Editing a minibinder against a DUF4183 domain-containing protein

The target is a DUF4183 domain-containing protein from Bacillales.

Target sequence: MLSSPLLLAPTPPTSEIRIVPPRAVTIQEYYTESDGRKKIFTEKDGVAGYGEQKIVDPSEVSYTNLFINGVLQLRTHYEIQQGKLILNTVDAPLRGAPIILQMIKF

Starting binder sequence: QDYSFDIIEAFFQPQMRAARFMLDIIKKGGGSDDQRKNFLRFIRSIEEQFDRESAAASKDGDREILELLEKFRQQVRELKIEFIKLRN

Modelled complex:
Amino acid sequence: MLSSPLLLAPTPPTSEIRIVPPRAVTIQEYYTESDGRKKIFTEKDGVAGYGEQKIVDPSEVSYTNLFINGVLQLRTHYEIQQGKLILNTVDAPLRGAPIILQMIKF
Amino acid sequence: QDYSFDIIEAFFQPQMRAARFMLDIIKKGGGSDDQRKNFLRFIRSIEEQFDRESAAASKDGDREILELLEKFRQQVRELKIEFIKLRN
Repeated sequence: MLSSPLLLAPTPPTSEIRIVPPRAVTIQEYYTESDGRKKIFTEKDGVAGYGEQKIVDPSEVSYTNLFINGVLQLRTHYEIQQGKLILNTVDAPLRGAPIILQMIKF
Repeated sequence: QDYSFDIIEAFFQPQMRAARFMLDIIKKGGGSDDQRKNFLRFIRSIEEQFDRESAAASKDGDREILELLEKFRQQVRELKIEFIKLRN
């Protein structure tokens, strides 16, 4: 048996089938700085000394925040793939703009 | 189980690190007017969130959350002092 059917089965969220454990919150962060041209950022663009320089698979994330020059971005303005942050904006961020992606799972 | 403590920490701790990165970029390059203004707006947004969470924790009598929020307030004060020292 590879896994318990009760743990994997899609069932209604009632007290009868689910014991909610204490939440473990994990936070992974990706930090980079705009060169004024790129709209696609990879793990090679990550700034050493800040966060883990990784962009996780969206399936491992509950929600994200993306800040560009301190401004929170709408989720429709970017896409995330494993190892890749893709901006859907018309223009690239100005050169020197801090880019901060927070990937939060709970 | 006190999910509130872990959630508050998970919300504010990344914001402290984000503010540090923004400030470090300003320190490195002298900071454009936009970078400086946006840093201050980012800080102000965090302070407003502190006020909301502190009010809720005070209403509930949650001393541990109030202490946690005060630790984050102190981190913000230190970032602001560093920022003031960079003004030309």

Every gain, loss and tie described here is a computational estimate, as is every structure; none is measured.

1. What do the binder edits I25→M and N38→H do? I25, on the first helix, rests against target E33 and P98, while N38, on the second, hydrogen-bonds to the backbone of target N69. Prediction: The variant matches the starting design in silico, so the start remains the parent sequence. The binder repositions, with M25 only grazing its partners and H38 bonding to target N69 and touching V71. Gains and losses may cancel.

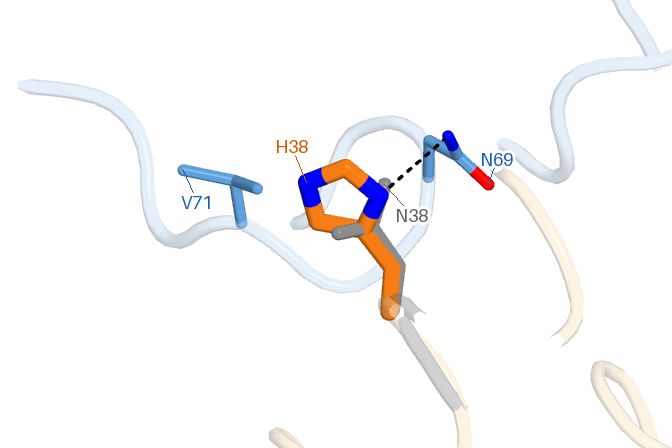
N38→H beside target N69 and V71, with the old binder overlaid on the new pose (old side chain gray, new orange, target residues blue). In every panel, a dashed line is a polar contact in that particular model; the discussion ignores those that don't recur across predictions.

2. How does the binder fare with A18→L and N38→Y? The small A18 sits against target I100, and N38 bonds to the target backbone at N69. Prediction: It underperforms the parent sequence by a wide margin in silico. L18 reaches target F67 as well as I100, and Y38 meets N69 and V71 without the hydrogen bond. The added bulk may displace the binder, whose Y3 and F42 lose target P21 and F67, respectively.

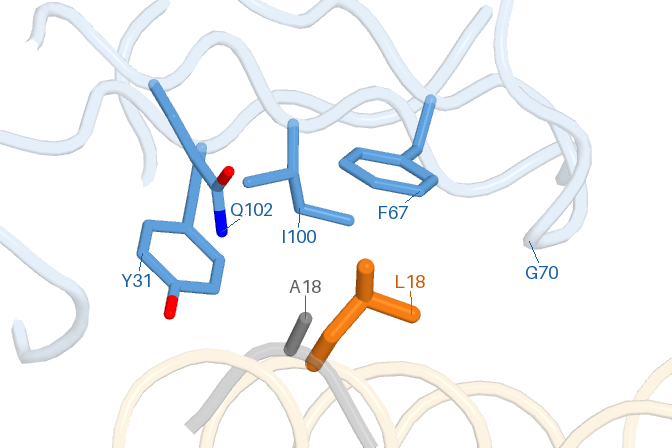
A18→L among target Y31, F67, G70, I100 and Q102.

3. What follows from R17→Y and A18→Y? Binder R17 forms a salt bridge with target E29, and A18 touches target I100. Prediction: Computed affinity is far lower. The binder cannot be placed reliably, so its new contacts are unknown. Lost charge pairing and crowding by two adjacent rings are both plausible causes.

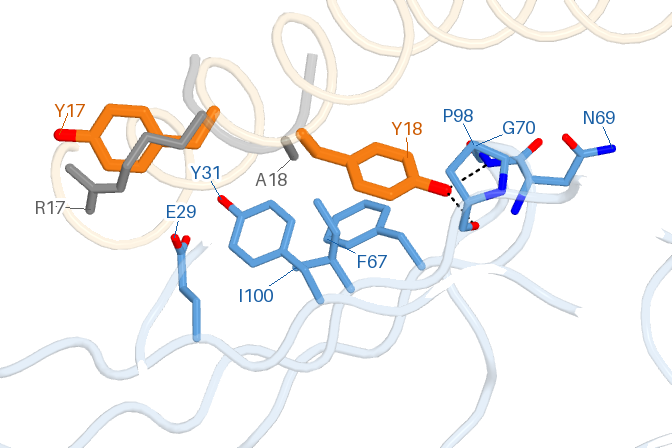
R17→Y and A18→Y with nearby target residues including E29, F67 and I100.

4. What about F21→M with F42→V? Binder F21 nestles among target Y31, T32, V47, Y50, P98 and I100, while F42 lies against target F67 and G70. Prediction: This variant underperforms badly in silico, and no dependable arrangement of the complex emerges. Removing a ring from each helix probably sacrifices much nonpolar contact, though the two effects cannot be separated.

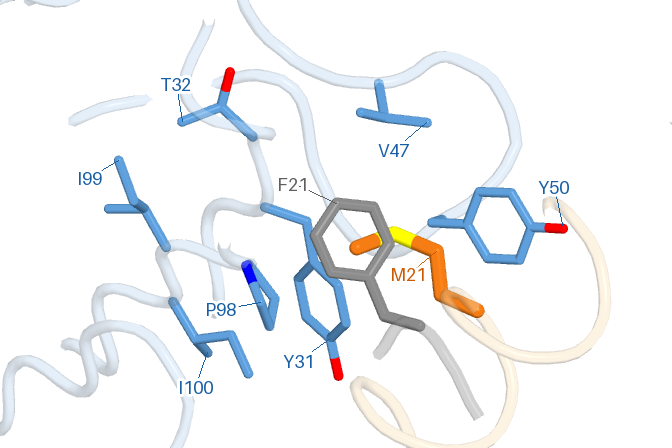
F21→M amid target residues including Y31, V47, Y50, P98 and I100.

5. How do D24→W and F42→M compare with the parent sequence? D24 hydrogen-bonds to target Y50, and F42 contacts target F67 and G70. Prediction: Modelled affinity is much lower. W24 lies along target V47, G49 and Y50 without that bond, and M42 meets N69 instead of its old partners. Binder Y3, A10 and P14 also lose target P21, V25 and I27, suggesting that the new fit comes at the expense of the binder's N-terminal end.

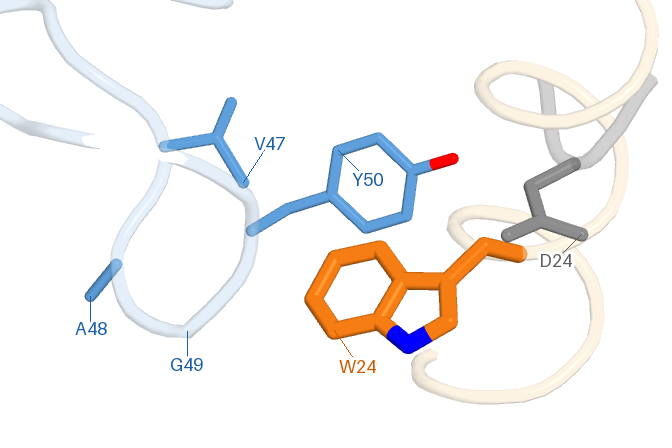
D24→W next to target V47, A48, G49 and Y50.

6. What happens with F21→Y and I25→F? F21 occupies the target patch around Y31, Y50 and I100, and I25 touches target E33 and P98. Prediction: The pair underperforms heavily in silico. Y21 gains a hydrogen bond to the backbone of target T32 but leaves V47, and F25 extends to G96. As the binder moves, its M22 loses target P98 and its K28 loses a salt bridge with target E33. Two larger side chains a turn apart may be too much here.

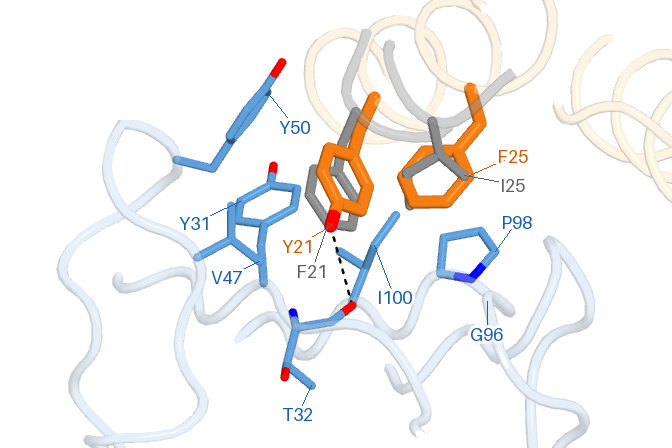
F21→Y and I25→F facing target residues including T32, Y50, G96 and P98.

7. Where do R17→Q and I25→M leave the design? R17 pairs with target E29, and I25 leans on target E33 and P98. Prediction: Estimated affinity is lower. Q17 touches target Y31 instead of E29, and M25 makes only faint contact. Since I25→M also appears in the neutral variant 1, the missing salt bridge is the likelier cause, although neither edit is tested alone.

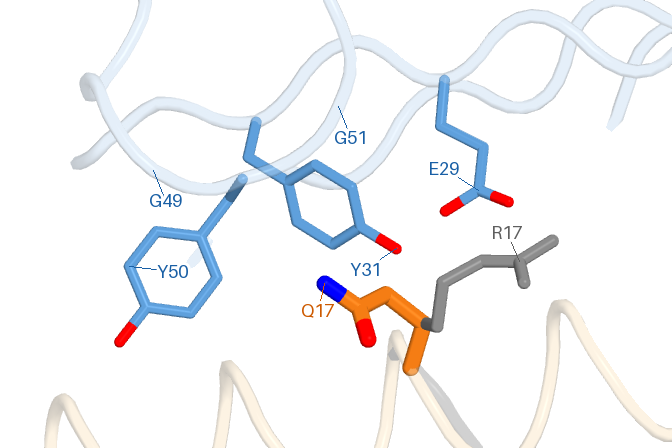
R17→Q near target E29, Y31 and Y50, with the old binder overlaid on the new pose.

8. What is the effect of R17→N and A18→Q? The original residues contact target E29 and I100, respectively. Prediction: Relative to the parent sequence, predicted affinity is far lower. N17 only brushes target E29 and Y31, while Q18 meets F67 and I100. The binder moves and its F42 loses target F67, as in variant 2. A short, neutral residue cannot supply the salt bridge, and position 18 again seems short of room.

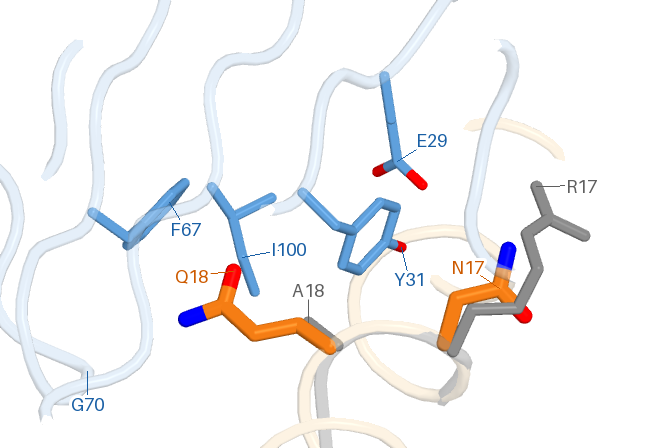
R17→N and A18→Q near target E29, F67 and I100, with the old binder overlaid on the new pose.

9. What comes of I7→E and Q35→L? Binder I7 has no consistent partner, and Q35 hydrogen-bonds to the backbone of target G96. Prediction: The variant outperforms in silico and becomes the parent sequence. L35 settles against target N69 and P98, while E7 lightly touches R23 and V25. In the adjusted pose, binder N38 gains target G70 and V71, though Y3 and M22 lose target P21 and P98. Leucine against the nonpolar proline ring may be worth more than the old bond, but glutamate near positively charged R23 could also contribute.

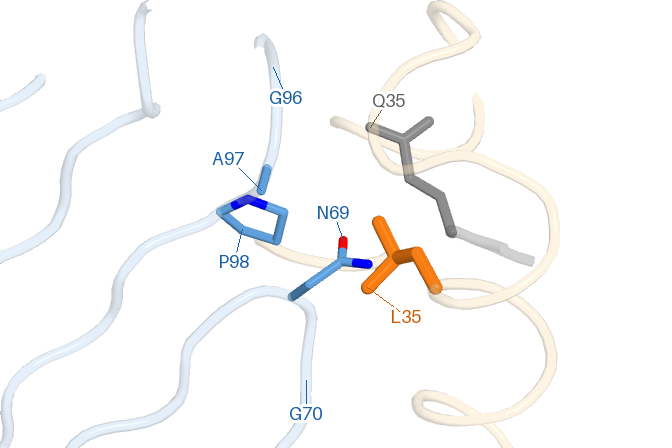
Q35→L beside target N69, G70, G96, A97 and P98.

10. How does this parent sequence respond to R17→M and F21→P? R17 holds the salt bridge to target E29, and F21 fills the patch around target Y31 and Y50. Prediction: Computed affinity is much lower. M17 touches target I27 and E29 without charge pairing, and binder P21 keeps only target Y31, Y50 and I100. The binder resettles, gaining contacts through A10 and Q13 but losing the links from Q15 to target Q102 and from K28 to target E33. Proline may also distort the helix.

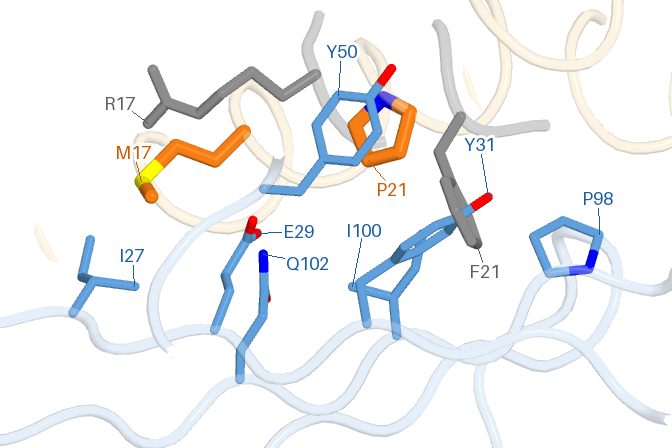
R17→M and F21→P with target residues including I27, E29, Y31, Y50 and I100.

11. What do Y3→F and P14→M bring? Binder Y3 now has no lasting contact, and P14 lies against target I27 and E29. Prediction: Modelled affinity is higher, and both edits pass into the parent sequence. M14 keeps those partners and adds target Q102 and I104. F3 stays unengaged, while binder S4 gains target P22 and N38 loses target V71. Methionine's long, flexible side chain plausibly covers more of the target's strands, although its effect is not isolated.

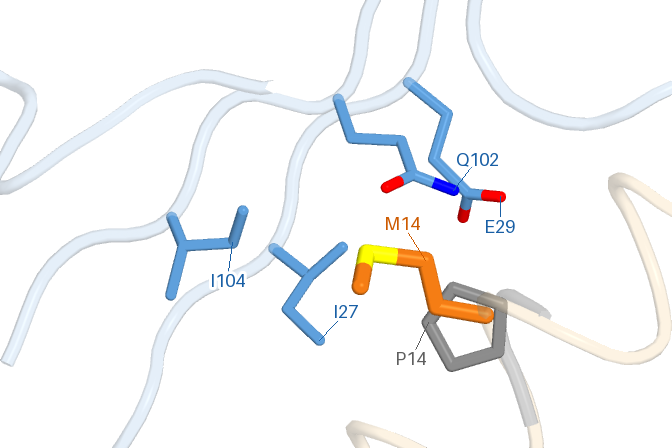
P14→M among target I27, E29, Q102 and I104.

12. How do E9→D and A10→E fare? Binder E9 lacks a regular partner, and A10 skims target V25 and I27. Prediction: The variant ties in silico, and the parent sequence stays. D9 remains free and E10 makes the same slight contacts, suggesting that both lie at the margin of the interface. Binder S4 loses target P22 at no evident cost.

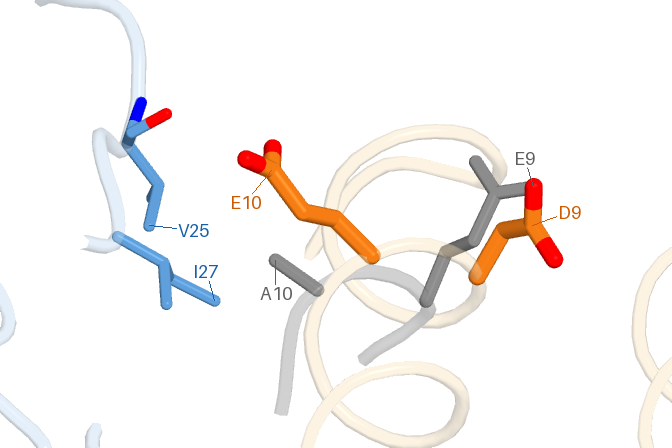
E9→D and A10→E with target V25 and I27.

13. What happens with D6→N and Q49→K? Neither binder residue, one on each helix, consistently touches the target. Prediction: Expected affinity is about the same, and the edits are not kept. The contact between binder S4 and target P22 lapses, and neither new side chain engages. The altered charges are probably too far from the target to matter.

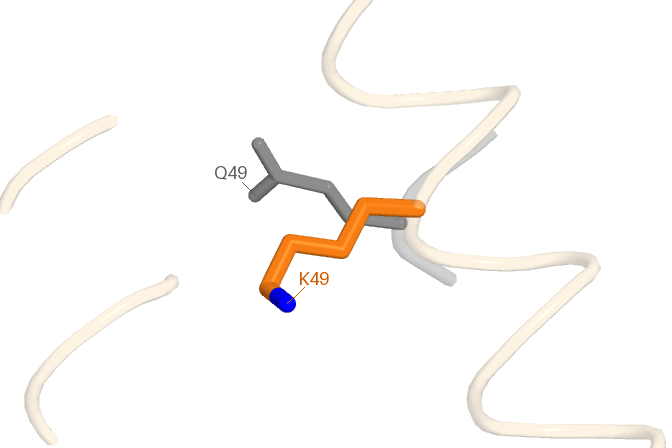
Q49→K, with no target residue close enough to draw.

14. What about Q15→R with F21→Y? Q15 hydrogen-bonds to target Q102, and F21 sits among target Y31, V47, Y50 and their neighbours. Prediction: In silico the variant is level with the parent sequence, which is retained. R15 loses the bond, while Y21 keeps most ring contacts and bonds to the backbone of target T32. Binder S4, M14 and I25 lose target P22, E29 and E33, respectively. Tyrosine appears tolerable here, so the drop in variant 6 may reflect I25→F, the combination or the earlier parent sequence.

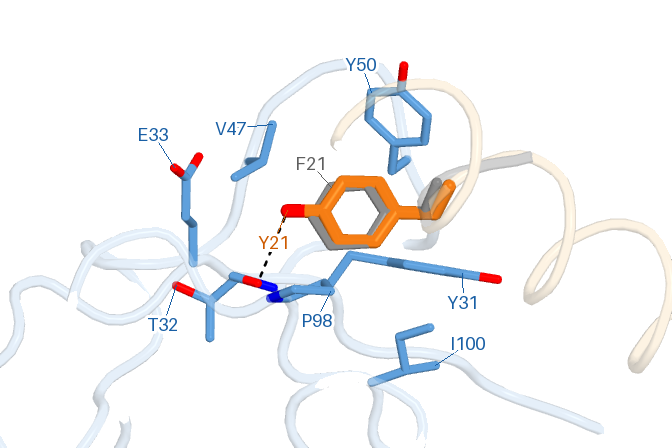
F21→Y surrounded by target residues including Y31, T32, Y50, P98 and I100.

15. What results from E7→N and A10→V? E7 now rests on target V25, and A10 grazes target V25 and I27. Prediction: Computed affinity hardly changes, so the parent sequence stands. N7 hydrogen-bonds to the target backbone at R23 and V25, and V10 sits against I27. Binder F3 gains target R23 and A24 as S4 loses target P22. The contacts do not explain why these additions bring no gain.

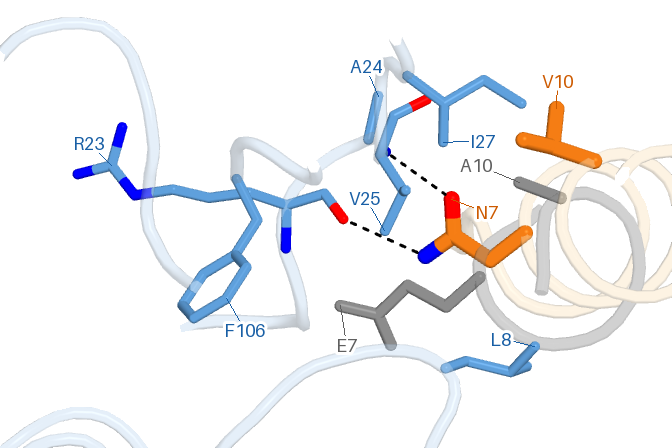
E7→N and A10→V near target residues including R23, A24, V25 and I27.

16. How do D33→P and D34→Q affect the design? On the binder's second helix, D33 has no stable contact and D34 just reaches target N69. Prediction: The two designs perform alike in silico, and neither edit is carried forward. P33 stays unengaged and Q34 only brushes N69, while binder S4 loses target P22. Proline is probably tolerated because it falls at the start of the helix.

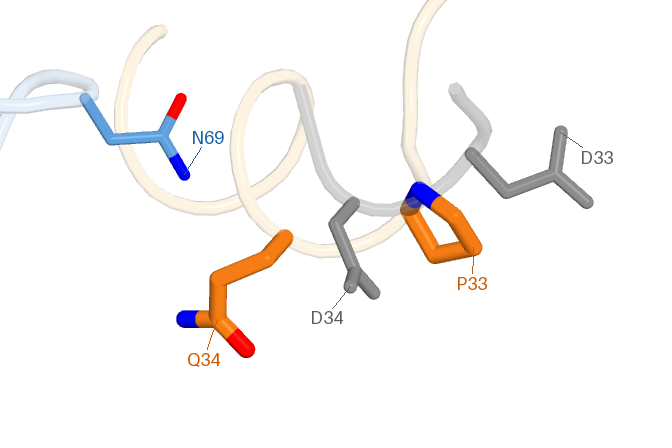
D33→P and D34→Q with target N69.

17. What follows from S4→W and E9→D? S4, in the binder's opening loop, touches target P22, while E9 has no persistent partner. Prediction: Estimated affinity is essentially unchanged, leaving the parent sequence in place. The binder moves, and neither W4 nor D9 finds a lasting contact. As other neutral variants suggest, the contact with target P22 looks dispensable.

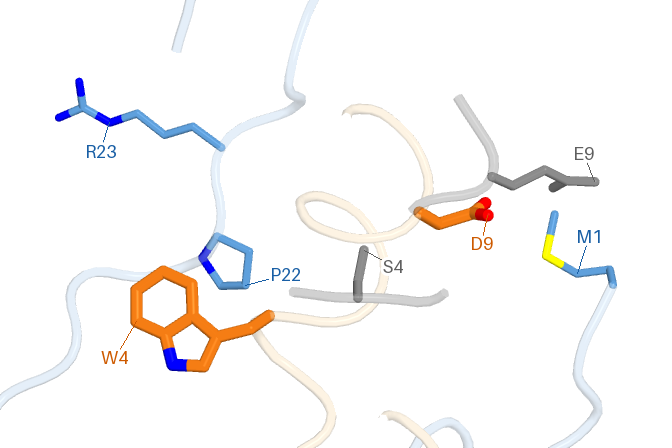
S4→W and E9→D with target M1, P22 and R23.

18. What do A10→S and F21→R do? A10 lightly touches target V25 and I27, and F21 lies in the patch that includes target Y31, V47, Y50 and I100. Prediction: The variant greatly underperforms in silico and is set aside. Its placement is too uncertain to assign contacts. Putting a charge into a largely nonpolar patch is the likely problem, though A10→S may share responsibility.

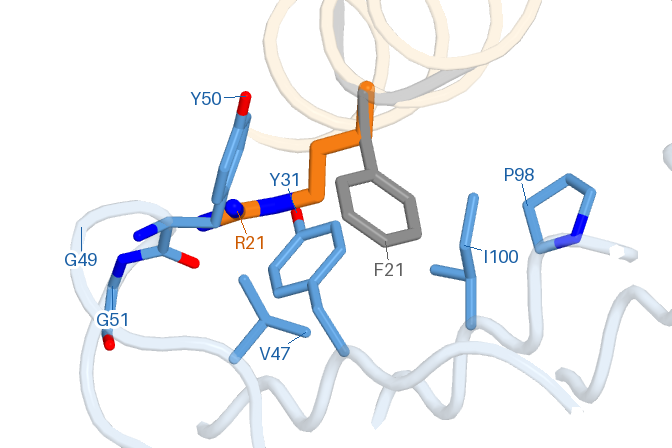
F21→R near target Y31, V47, Y50, P98 and I100, with the variant overlaid on the earlier design's pose.

The best design overall is variant 11, which carries Y3→F, I7→E, P14→M and Q35→L. Its predicted affinity is higher than that of the start, and its interface is modelled with confidence.

Final binder sequence: QDFSFDEIEAFFQMQMRAARFMLDIIKKGGGSDDLRKNFLRFIRSIEEQFDRESAAASKDGDREILELLEKFRQQVRELKIEFIKLRN

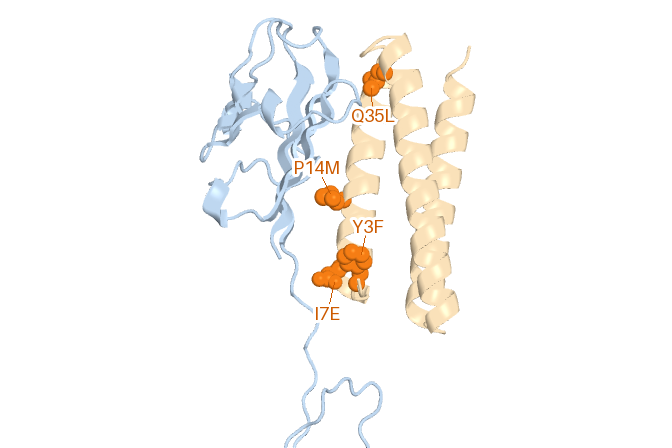
The final complex, with the target pale blue, the binder pale orange and the side chains that differ from the start as orange spheres.

What does this target want from a binder? The predictions favor a helix that lays nonpolar side chains across the target's strands. At its centre are an aromatic ring at position 21, facing target Y31, Y50, P98 and I100, and a small residue at 18 against I100. Binder M22, I25 and F42 extend this surface over target G70, P98 and F67. Methionine at 14, reaching target I104, and leucine at 35, against target P98, each belong to a favored pair of edits.

Around that core, the predictions favor positive residues at 17 and 28 opposite target E29 and E33, and hydrogen-bonding residues at 24 and 38 for target Y50 and N69. They argue against enlarging position 18, removing the charge at 17, or giving up the ring at 21 or 42, although all of this evidence comes from paired edits.